Client: How does a binder cover a helical surface where greasy side chains lie among charged and polar ones, which are costly to strip of water? My target is a Fic family protein from Alphaproteobacteria.

Its sequence is: MTPAGFAAQAAHLLAEINAIHPFREGNGRTQLTFLALLARHVGLPFNAEVLDRERVIEAMIESFAGSEQPLATLILDIVTEP

The starting minibinder, 83 residues long, is: SEEIKYIRAALAFVNAGDVEKGGLSDEEVLEAFIKVIDEWSEEEFEELLEKVGDYSEEEKERLRVFVKSVRRMRKILRNILNA

Modelled complex:
């Protein structure tokens, strides 16, 4: 799976999960940990230093508003940036 | 049983947010979610979840919600897992 293909599919998956907000403190942590598992499974790096809580929140807001592109771009940066 | 092992792994993951809590590897957690989300019927999932007595109903409900969300996205999850 290409990094861009992974990012697009993972963004859609996380957007659906996040829409429910099912988890206690660490619900974002659960989602990001799940993302890391998936990235490792497909053989992509997971550059946690790219993660920024505010960037994740903004991407989730845009996803709810109807654009998953910021979330897909964030995930792409995580799995392609050093 | 093996099924209870998988349900416990999924509960630990959802409530702790860290795959290494409880001593599980990434692969063990993914295998547990494959069972819970893709292989088990909703009936089987609920039956097994009811057998676990060391998690609260609130903790179990968090897993139900997470599983429901990911099950809606099974095709995407399969694409990722089979890549």

Consultant: We can compare variants with the reference, meaning the best design so far. All structures here are predicted, and every verdict on binding is computed from them rather than measured.

Client: Take p.Asp18Asn + p.Asp26Pro + p.Ile80Val. The binder's Asp18 and Asp26 form salt bridges with target Arg29 and Arg40 respectively, while its Ile80 rests against target Met1, Phe6, Gln9 and Leu38.

Consultant: This variant is expected to reduce affinity. Its placement on the target is too uncertain to describe contacts. Removing two charges, putting proline in helix 2 and shortening a nonpolar side chain could each contribute.

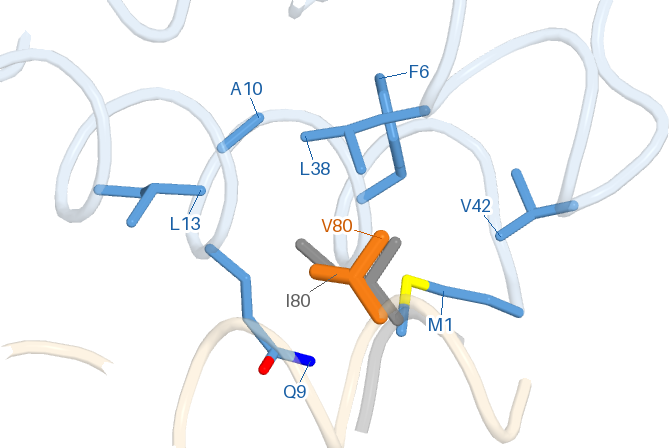
The p.Ile80Val site, with the old side chain gray, the new one orange and target residues, including Met1, Phe6, Gln9 and Leu38, blue. Throughout, dashed lines are the polar contacts of just the one model drawn; the description keeps to bonds found in a majority of the models.

Client: What about p.Phe66Leu, in helix 4? The phenylalanine touches target Ile17, Thr30 and Phe34.

Consultant: It is predicted to destabilize the complex. No reliable binding arrangement emerges, but leucine may be unable to fill the space that the ring spans.

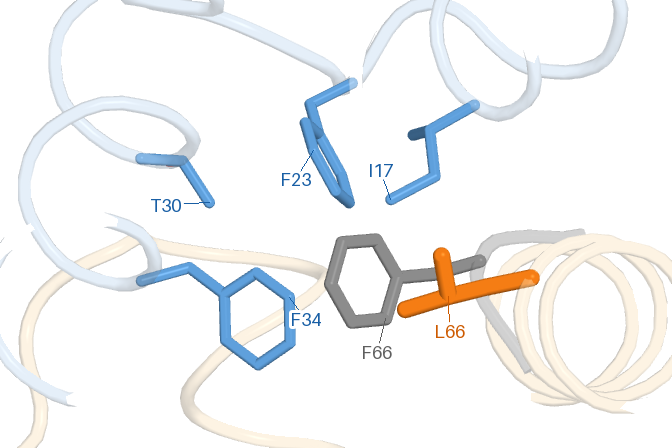
The p.Phe66Leu change beside target Ile17, Phe23, Thr30 and Phe34.

Client: On the same helix, p.Ser69Gly removes a side chain that meets target Ile17.

Consultant: That is expected to enhance affinity, and this variant becomes the reference. Gly69 only grazes target Ile17 and Ile20. Binder Arg72 and Leu77 gain packing against target Glu16 and Leu38 respectively, though binder Val70 loses target Ile17. Removing a hydroxyl from a greasy patch may let the helix settle better.

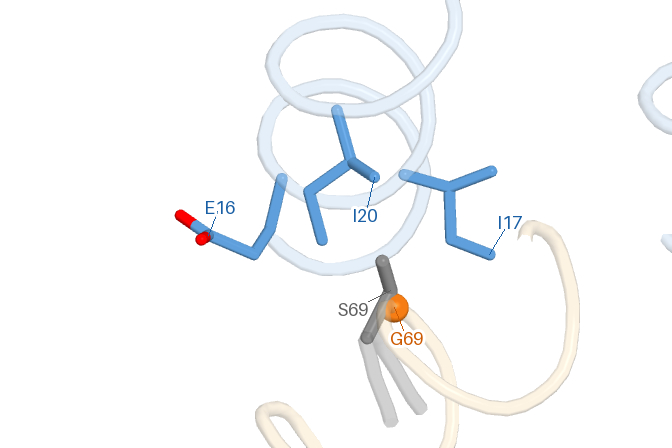
The p.Ser69Gly change near target Glu16, Ile17 and Ile20.

Client: And p.Val65Phe, a helical turn earlier? Valine contacts target Ile20 and His21.

Consultant: The change is predicted to stabilize the complex, so it is carried forward. Phenylalanine keeps both partners, perhaps covering them more fully, and binder Arg62 gains a hydrogen bond to target Asn27.

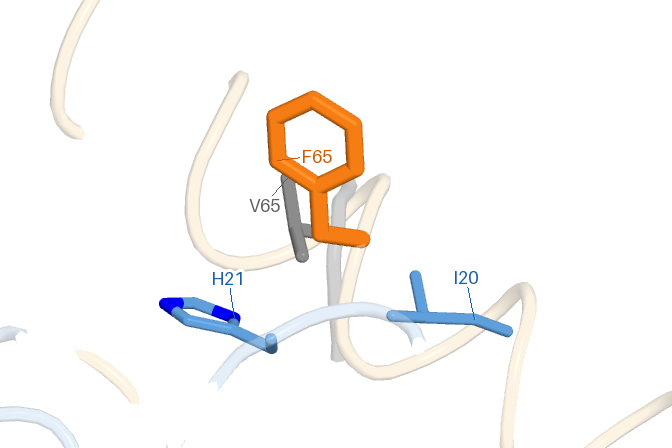
Target Ile20 and His21 beside p.Val65Phe.

Client: In helix 4, Met73 lies against target His12, Leu13 and Glu16. How does p.Met73His fare?

Consultant: It is expected to reduce affinity sharply. Histidine retains only target Glu16, and distant contacts shift, with binder Gly17 losing its backbone hydrogen bond to target Thr33. A rigid, polar ring probably fits poorly where flexible, nonpolar methionine can adapt.

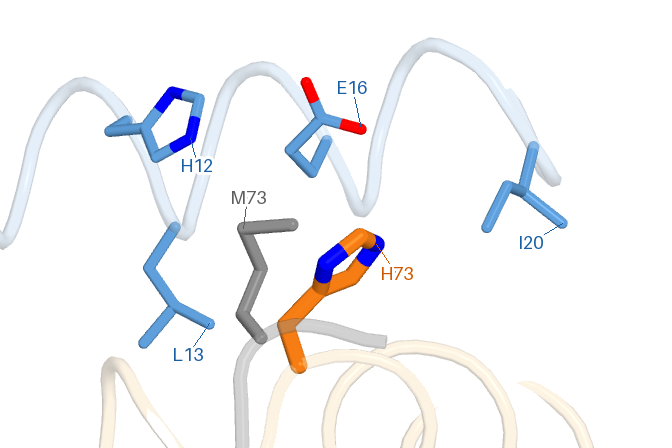
The p.Met73His change among target His12, Leu13, Glu16 and Ile20.

Client: Consider p.Phe65Val + p.Met73Ala + p.Ile76His. Phe65 and Met73 have the partners just described, and Ile76, also in helix 4, touches target Gln9 and His12.

Consultant: Together they are predicted to stabilize the complex, and all three enter the reference. Val65 and His76 keep their predecessors' partners, while Ala73 contacts target Leu13 and Glu16. Binder Val70, Leu77 and Asn79 gain packing against target Ile17, Leu13 and Gln9 respectively. Alanine may let the helix sit more snugly, but no single change can take the credit.

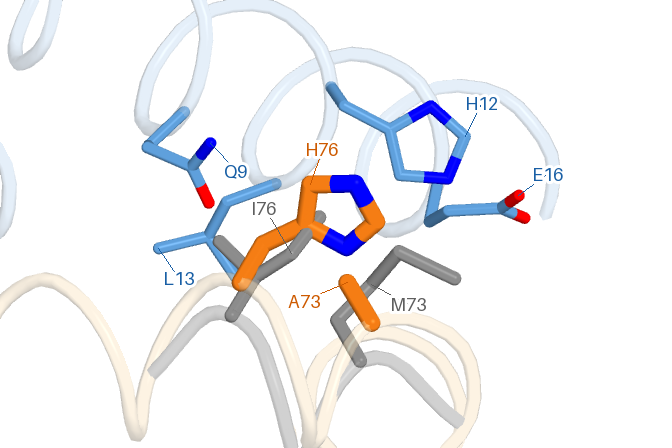
The p.Met73Ala + p.Ile76His changes with target Gln9, His12, Leu13 and Glu16.

Client: What if p.Ala73Asn replaces that alanine against target Leu13 and Glu16?

Consultant: That is predicted to destabilize the complex greatly. Asparagine reaches the same partners, but binder Leu77 loses target Leu13. As with histidine, burying a polar group beside that leucine is a likely cost.

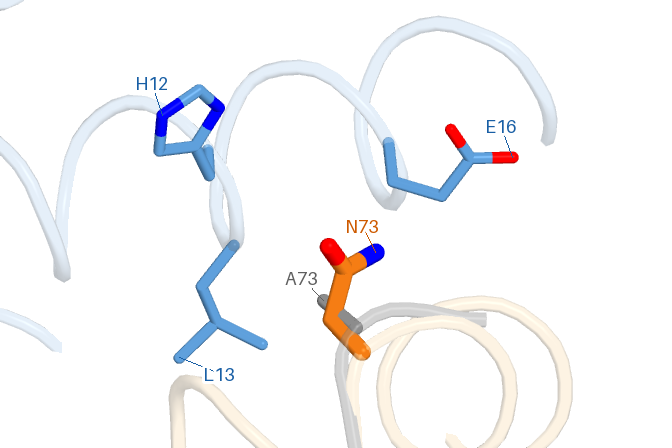
Target His12, Leu13 and Glu16 around p.Ala73Asn.

Client: How about p.Val19His + p.Lys68Val + p.His76Tyr? The binder's loop residue Val19 brushes target Thr33, Leu37 and Arg40. In helix 4, Lys68 meets target Ile20, and His76 meets target Gln9 and His12.

Consultant: Predicted affinity is about the same, so the reference stays. His19 has no persistent contact, Val68 keeps target Ile20, and Tyr76 lies against target His12 and Leu13. Binder Gly17 loses its bond to target Thr33. The changes may be individually mild or may offset each other.

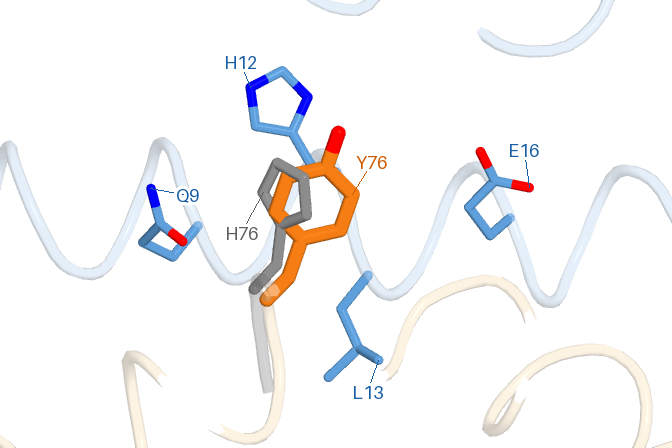
The p.His76Tyr change with target Gln9, His12, Leu13 and Glu16.

Client: And p.Lys75Leu? This helix 4 lysine hardly reaches target Gln9.

Consultant: The complex's predicted stability is essentially unchanged. Leucine is just as peripheral, so its greasy surface probably has little to cover.

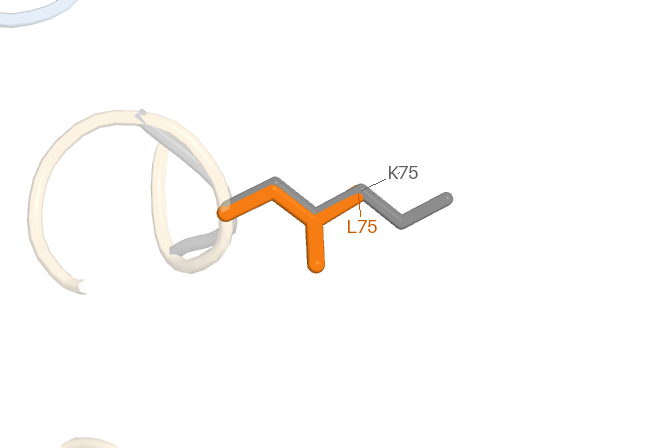
The p.Lys75Leu change, with no target residue close enough to draw.

Client: In helix 1, p.Ala16Leu enlarges a residue that skims target Arg29.

Consultant: No appreciable shift in affinity is expected. Leucine also only skims that arginine, suggesting that the added bulk stays outside the interface.

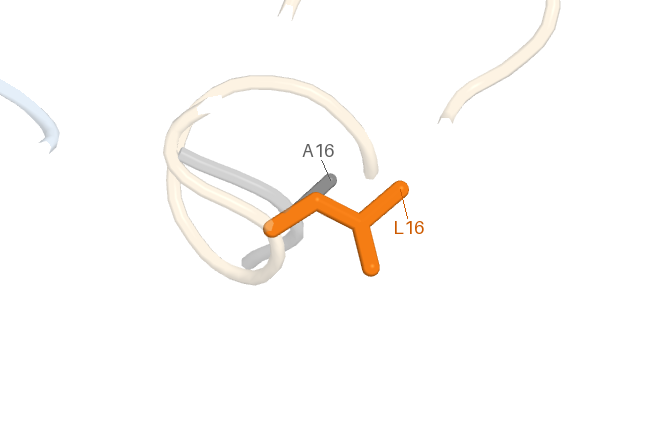
The p.Ala16Leu site, with no target residue within drawing distance.

Client: Next door in the loop, Gly17 makes backbone hydrogen bonds to target Arg29 and Thr33. What does p.Gly17Gln do?

Consultant: It leaves predicted affinity roughly level. Glutamine makes only a glancing contact with target Arg29, and binder Val14 loses its backbone bond to target Thr30. The contacts do not explain why these losses cost so little.

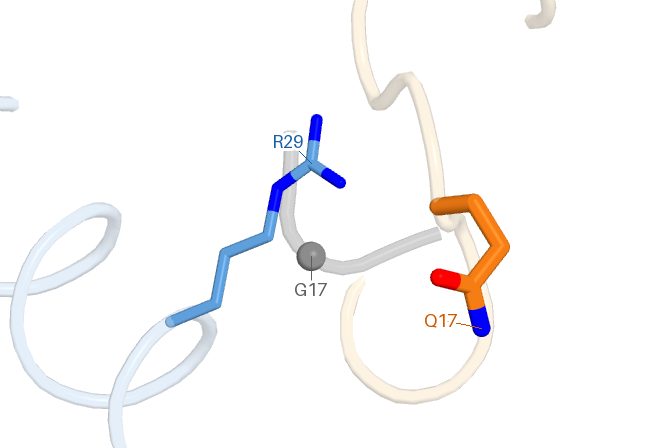
The p.Gly17Gln change near target Arg29, with the old binder overlaid on the new pose.

Client: Near the end of helix 4, Ile80 nestles among target Met1, Phe6, Gln9, Ala10 and Leu38. What of p.Ile80Met?

Consultant: The complex is predicted to be about equally stable. Methionine keeps those partners and adds target Leu13, which binder Leu77 loses, while binder Ala83 gains target Val42. This looks like packing redistributed within a patch that accepts either nonpolar side chain.

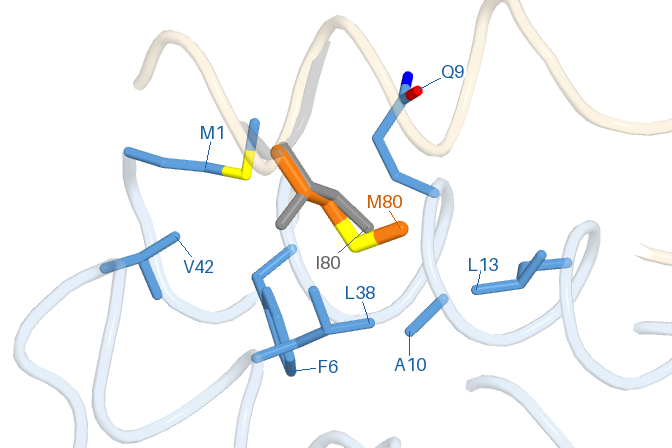
The p.Ile80Met change amid target Met1, Phe6, Leu13, Leu38 and their neighbours.

Client: Take p.Val65Ile + p.Gly69Ser + p.His76Ile. Val65 touches target Ile20 and His21, Gly69 grazes target Glu16, Ile17 and Ile20, and His76 meets target Gln9 and His12.

Consultant: This combination is expected to reduce affinity. Ile65 keeps only target His21, Ser69 presses on target Ile17, and Ile76 contacts target His12 and Leu13. Binder Phe66 and Val70 both lose target Ile17. Serine may hold the helix away, consistent with the earlier comparison at position 69, though the other changes could contribute.

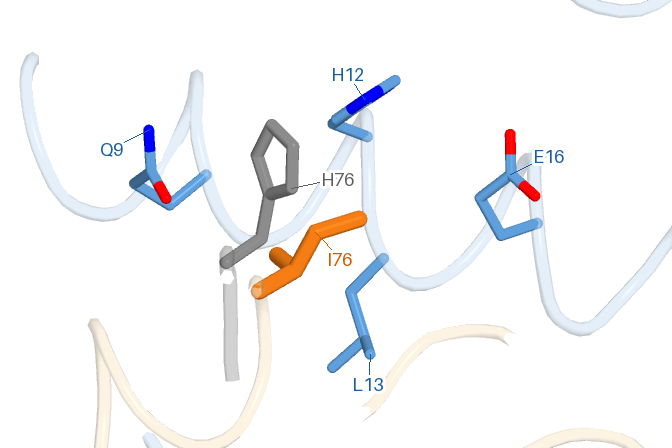
Target Gln9, His12, Leu13 and Glu16 around p.His76Ile.

Client: In helix 4, p.Arg72Glu reverses a charge. The arginine forms a salt bridge with target Glu16 and lies along it and target Ile20.

Consultant: Affinity is expected to hold about steady, leaving the reference in place. Glutamate still touches target Glu16, now with like charges close together. Water may screen them, but the contacts alone do not explain the tolerance.

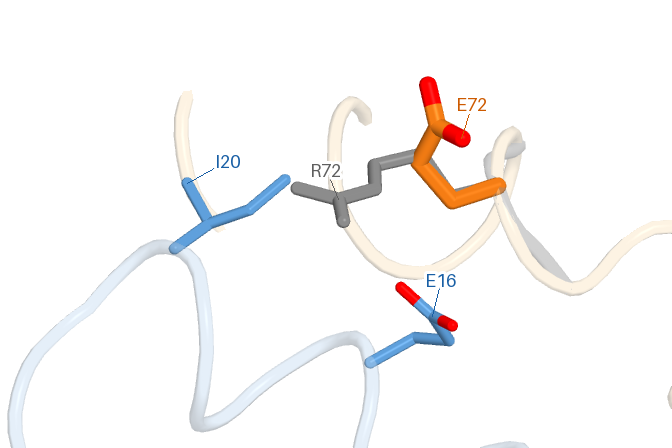
The p.Arg72Glu change beside target Glu16 and Ile20.

Client: What about p.Asp18Gly + p.Asp26Leu + p.Gly69Ser? The aspartates pair with target Arg29 and Arg40, and the glycine lightly contacts target Glu16, Ile17 and Ile20.

Consultant: These changes are predicted to destabilize the complex severely. Both salt bridges disappear. Gly18 brushes target Thr30 and Thr33, Leu26 meets target Leu37, and Ser69 again meets target Ile17. Backbone bonds from binder Val14 and Gly17 also go. Lost charge pairing may compound the cost of serine, but their shares cannot be separated.

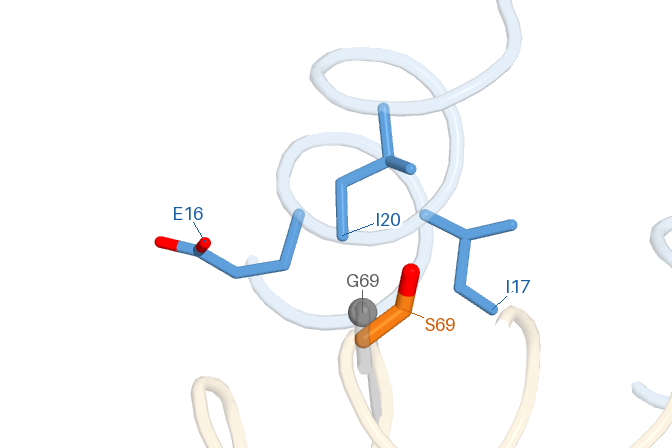
Target Glu16, Ile17 and Ile20 near p.Gly69Ser.

Client: And p.Val14Thr + p.Val29Leu + p.Val65Ile? Val14, in helix 1, has a backbone hydrogen bond to target Thr30. Val29, in helix 2, touches target Leu37, and Val65 touches target Ile20 and His21.

Consultant: The trio is expected to reduce affinity substantially. Thr14 scarcely reaches target Thr30, Leu29 keeps target Leu37, and Ile65 again loses target Ile20. Binder Gly17 loses its bond to target Thr33. Extra bulk at positions 29 and 65 might shift the binder, although no change is isolated here.

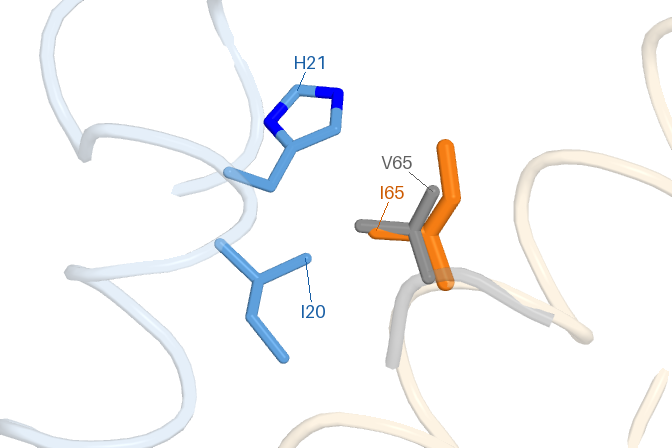
The p.Val65Ile change next to target Ile20 and His21.

Client: How does p.Val14Ser fare alone, given the valine's backbone bond to target Thr30?

Consultant: Predicted stability is much the same, and the reference stands. Serine preserves the bond, plausibly because a backbone interaction need not depend on valine's side chain.

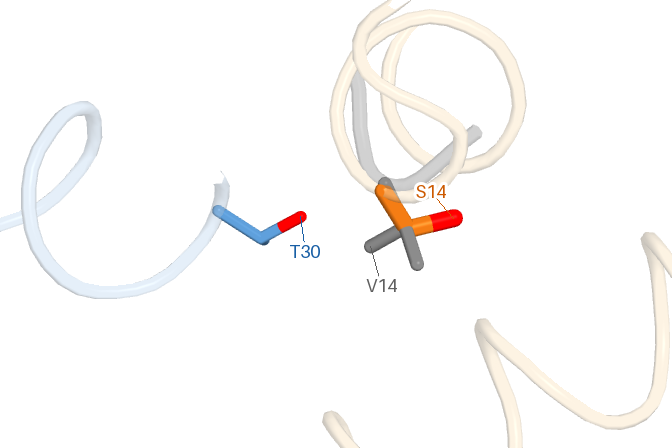
The p.Val14Ser change beside target Thr30.

Client: Which design comes out best overall?

Consultant: The one carrying p.Ser69Gly + p.Met73Ala + p.Ile76His, with position 65 back at its starting valine. Relative to the start, this combination is expected to enhance affinity greatly, and its interface is predicted with confidence.

Its sequence is: SEEIKYIRAALAFVNAGDVEKGGLSDEEVLEAFIKVIDEWSEEEFEELLEKVGDYSEEEKERLRVFVKGVRRARKHLRNILNA

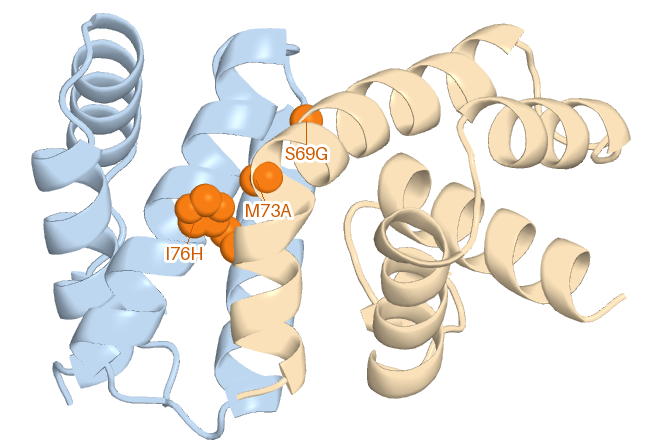
The whole final complex, with the target pale blue, the binder pale orange and side chains that differ from the start as orange spheres.

Client: So what does this target want from a binder?

Consultant: The predictions favor a broad nonpolar face. Binder Phe13, Phe33, Phe66 and Leu77 gather around target Phe34, binder Val29 and Leu30 cover target Leu37, and isoleucine or methionine at position 80 fills the patch by target Phe6 and Leu38. Several of these roles rest on modelled contacts alone, but position 66 prefers phenylalanine to leucine in a direct comparison.

Where helix 4 crosses target Leu13 and Ile17, the favored design has small residues, Gly69 and Ala73, with His76 alongside. Position 65 accommodates valine or phenylalanine, the latter ahead as a lone change, whereas isoleucine appears only in disfavored combinations. Keeping binder Asp18 and Asp26 opposite target Arg29 and Arg40 looks prudent, though that evidence also comes from combined changes.

The predictions offer no reward for leucine at peripheral positions 16 and 75. They argue against serine at 69 and, most strongly among single changes, against polar histidine or asparagine at 73.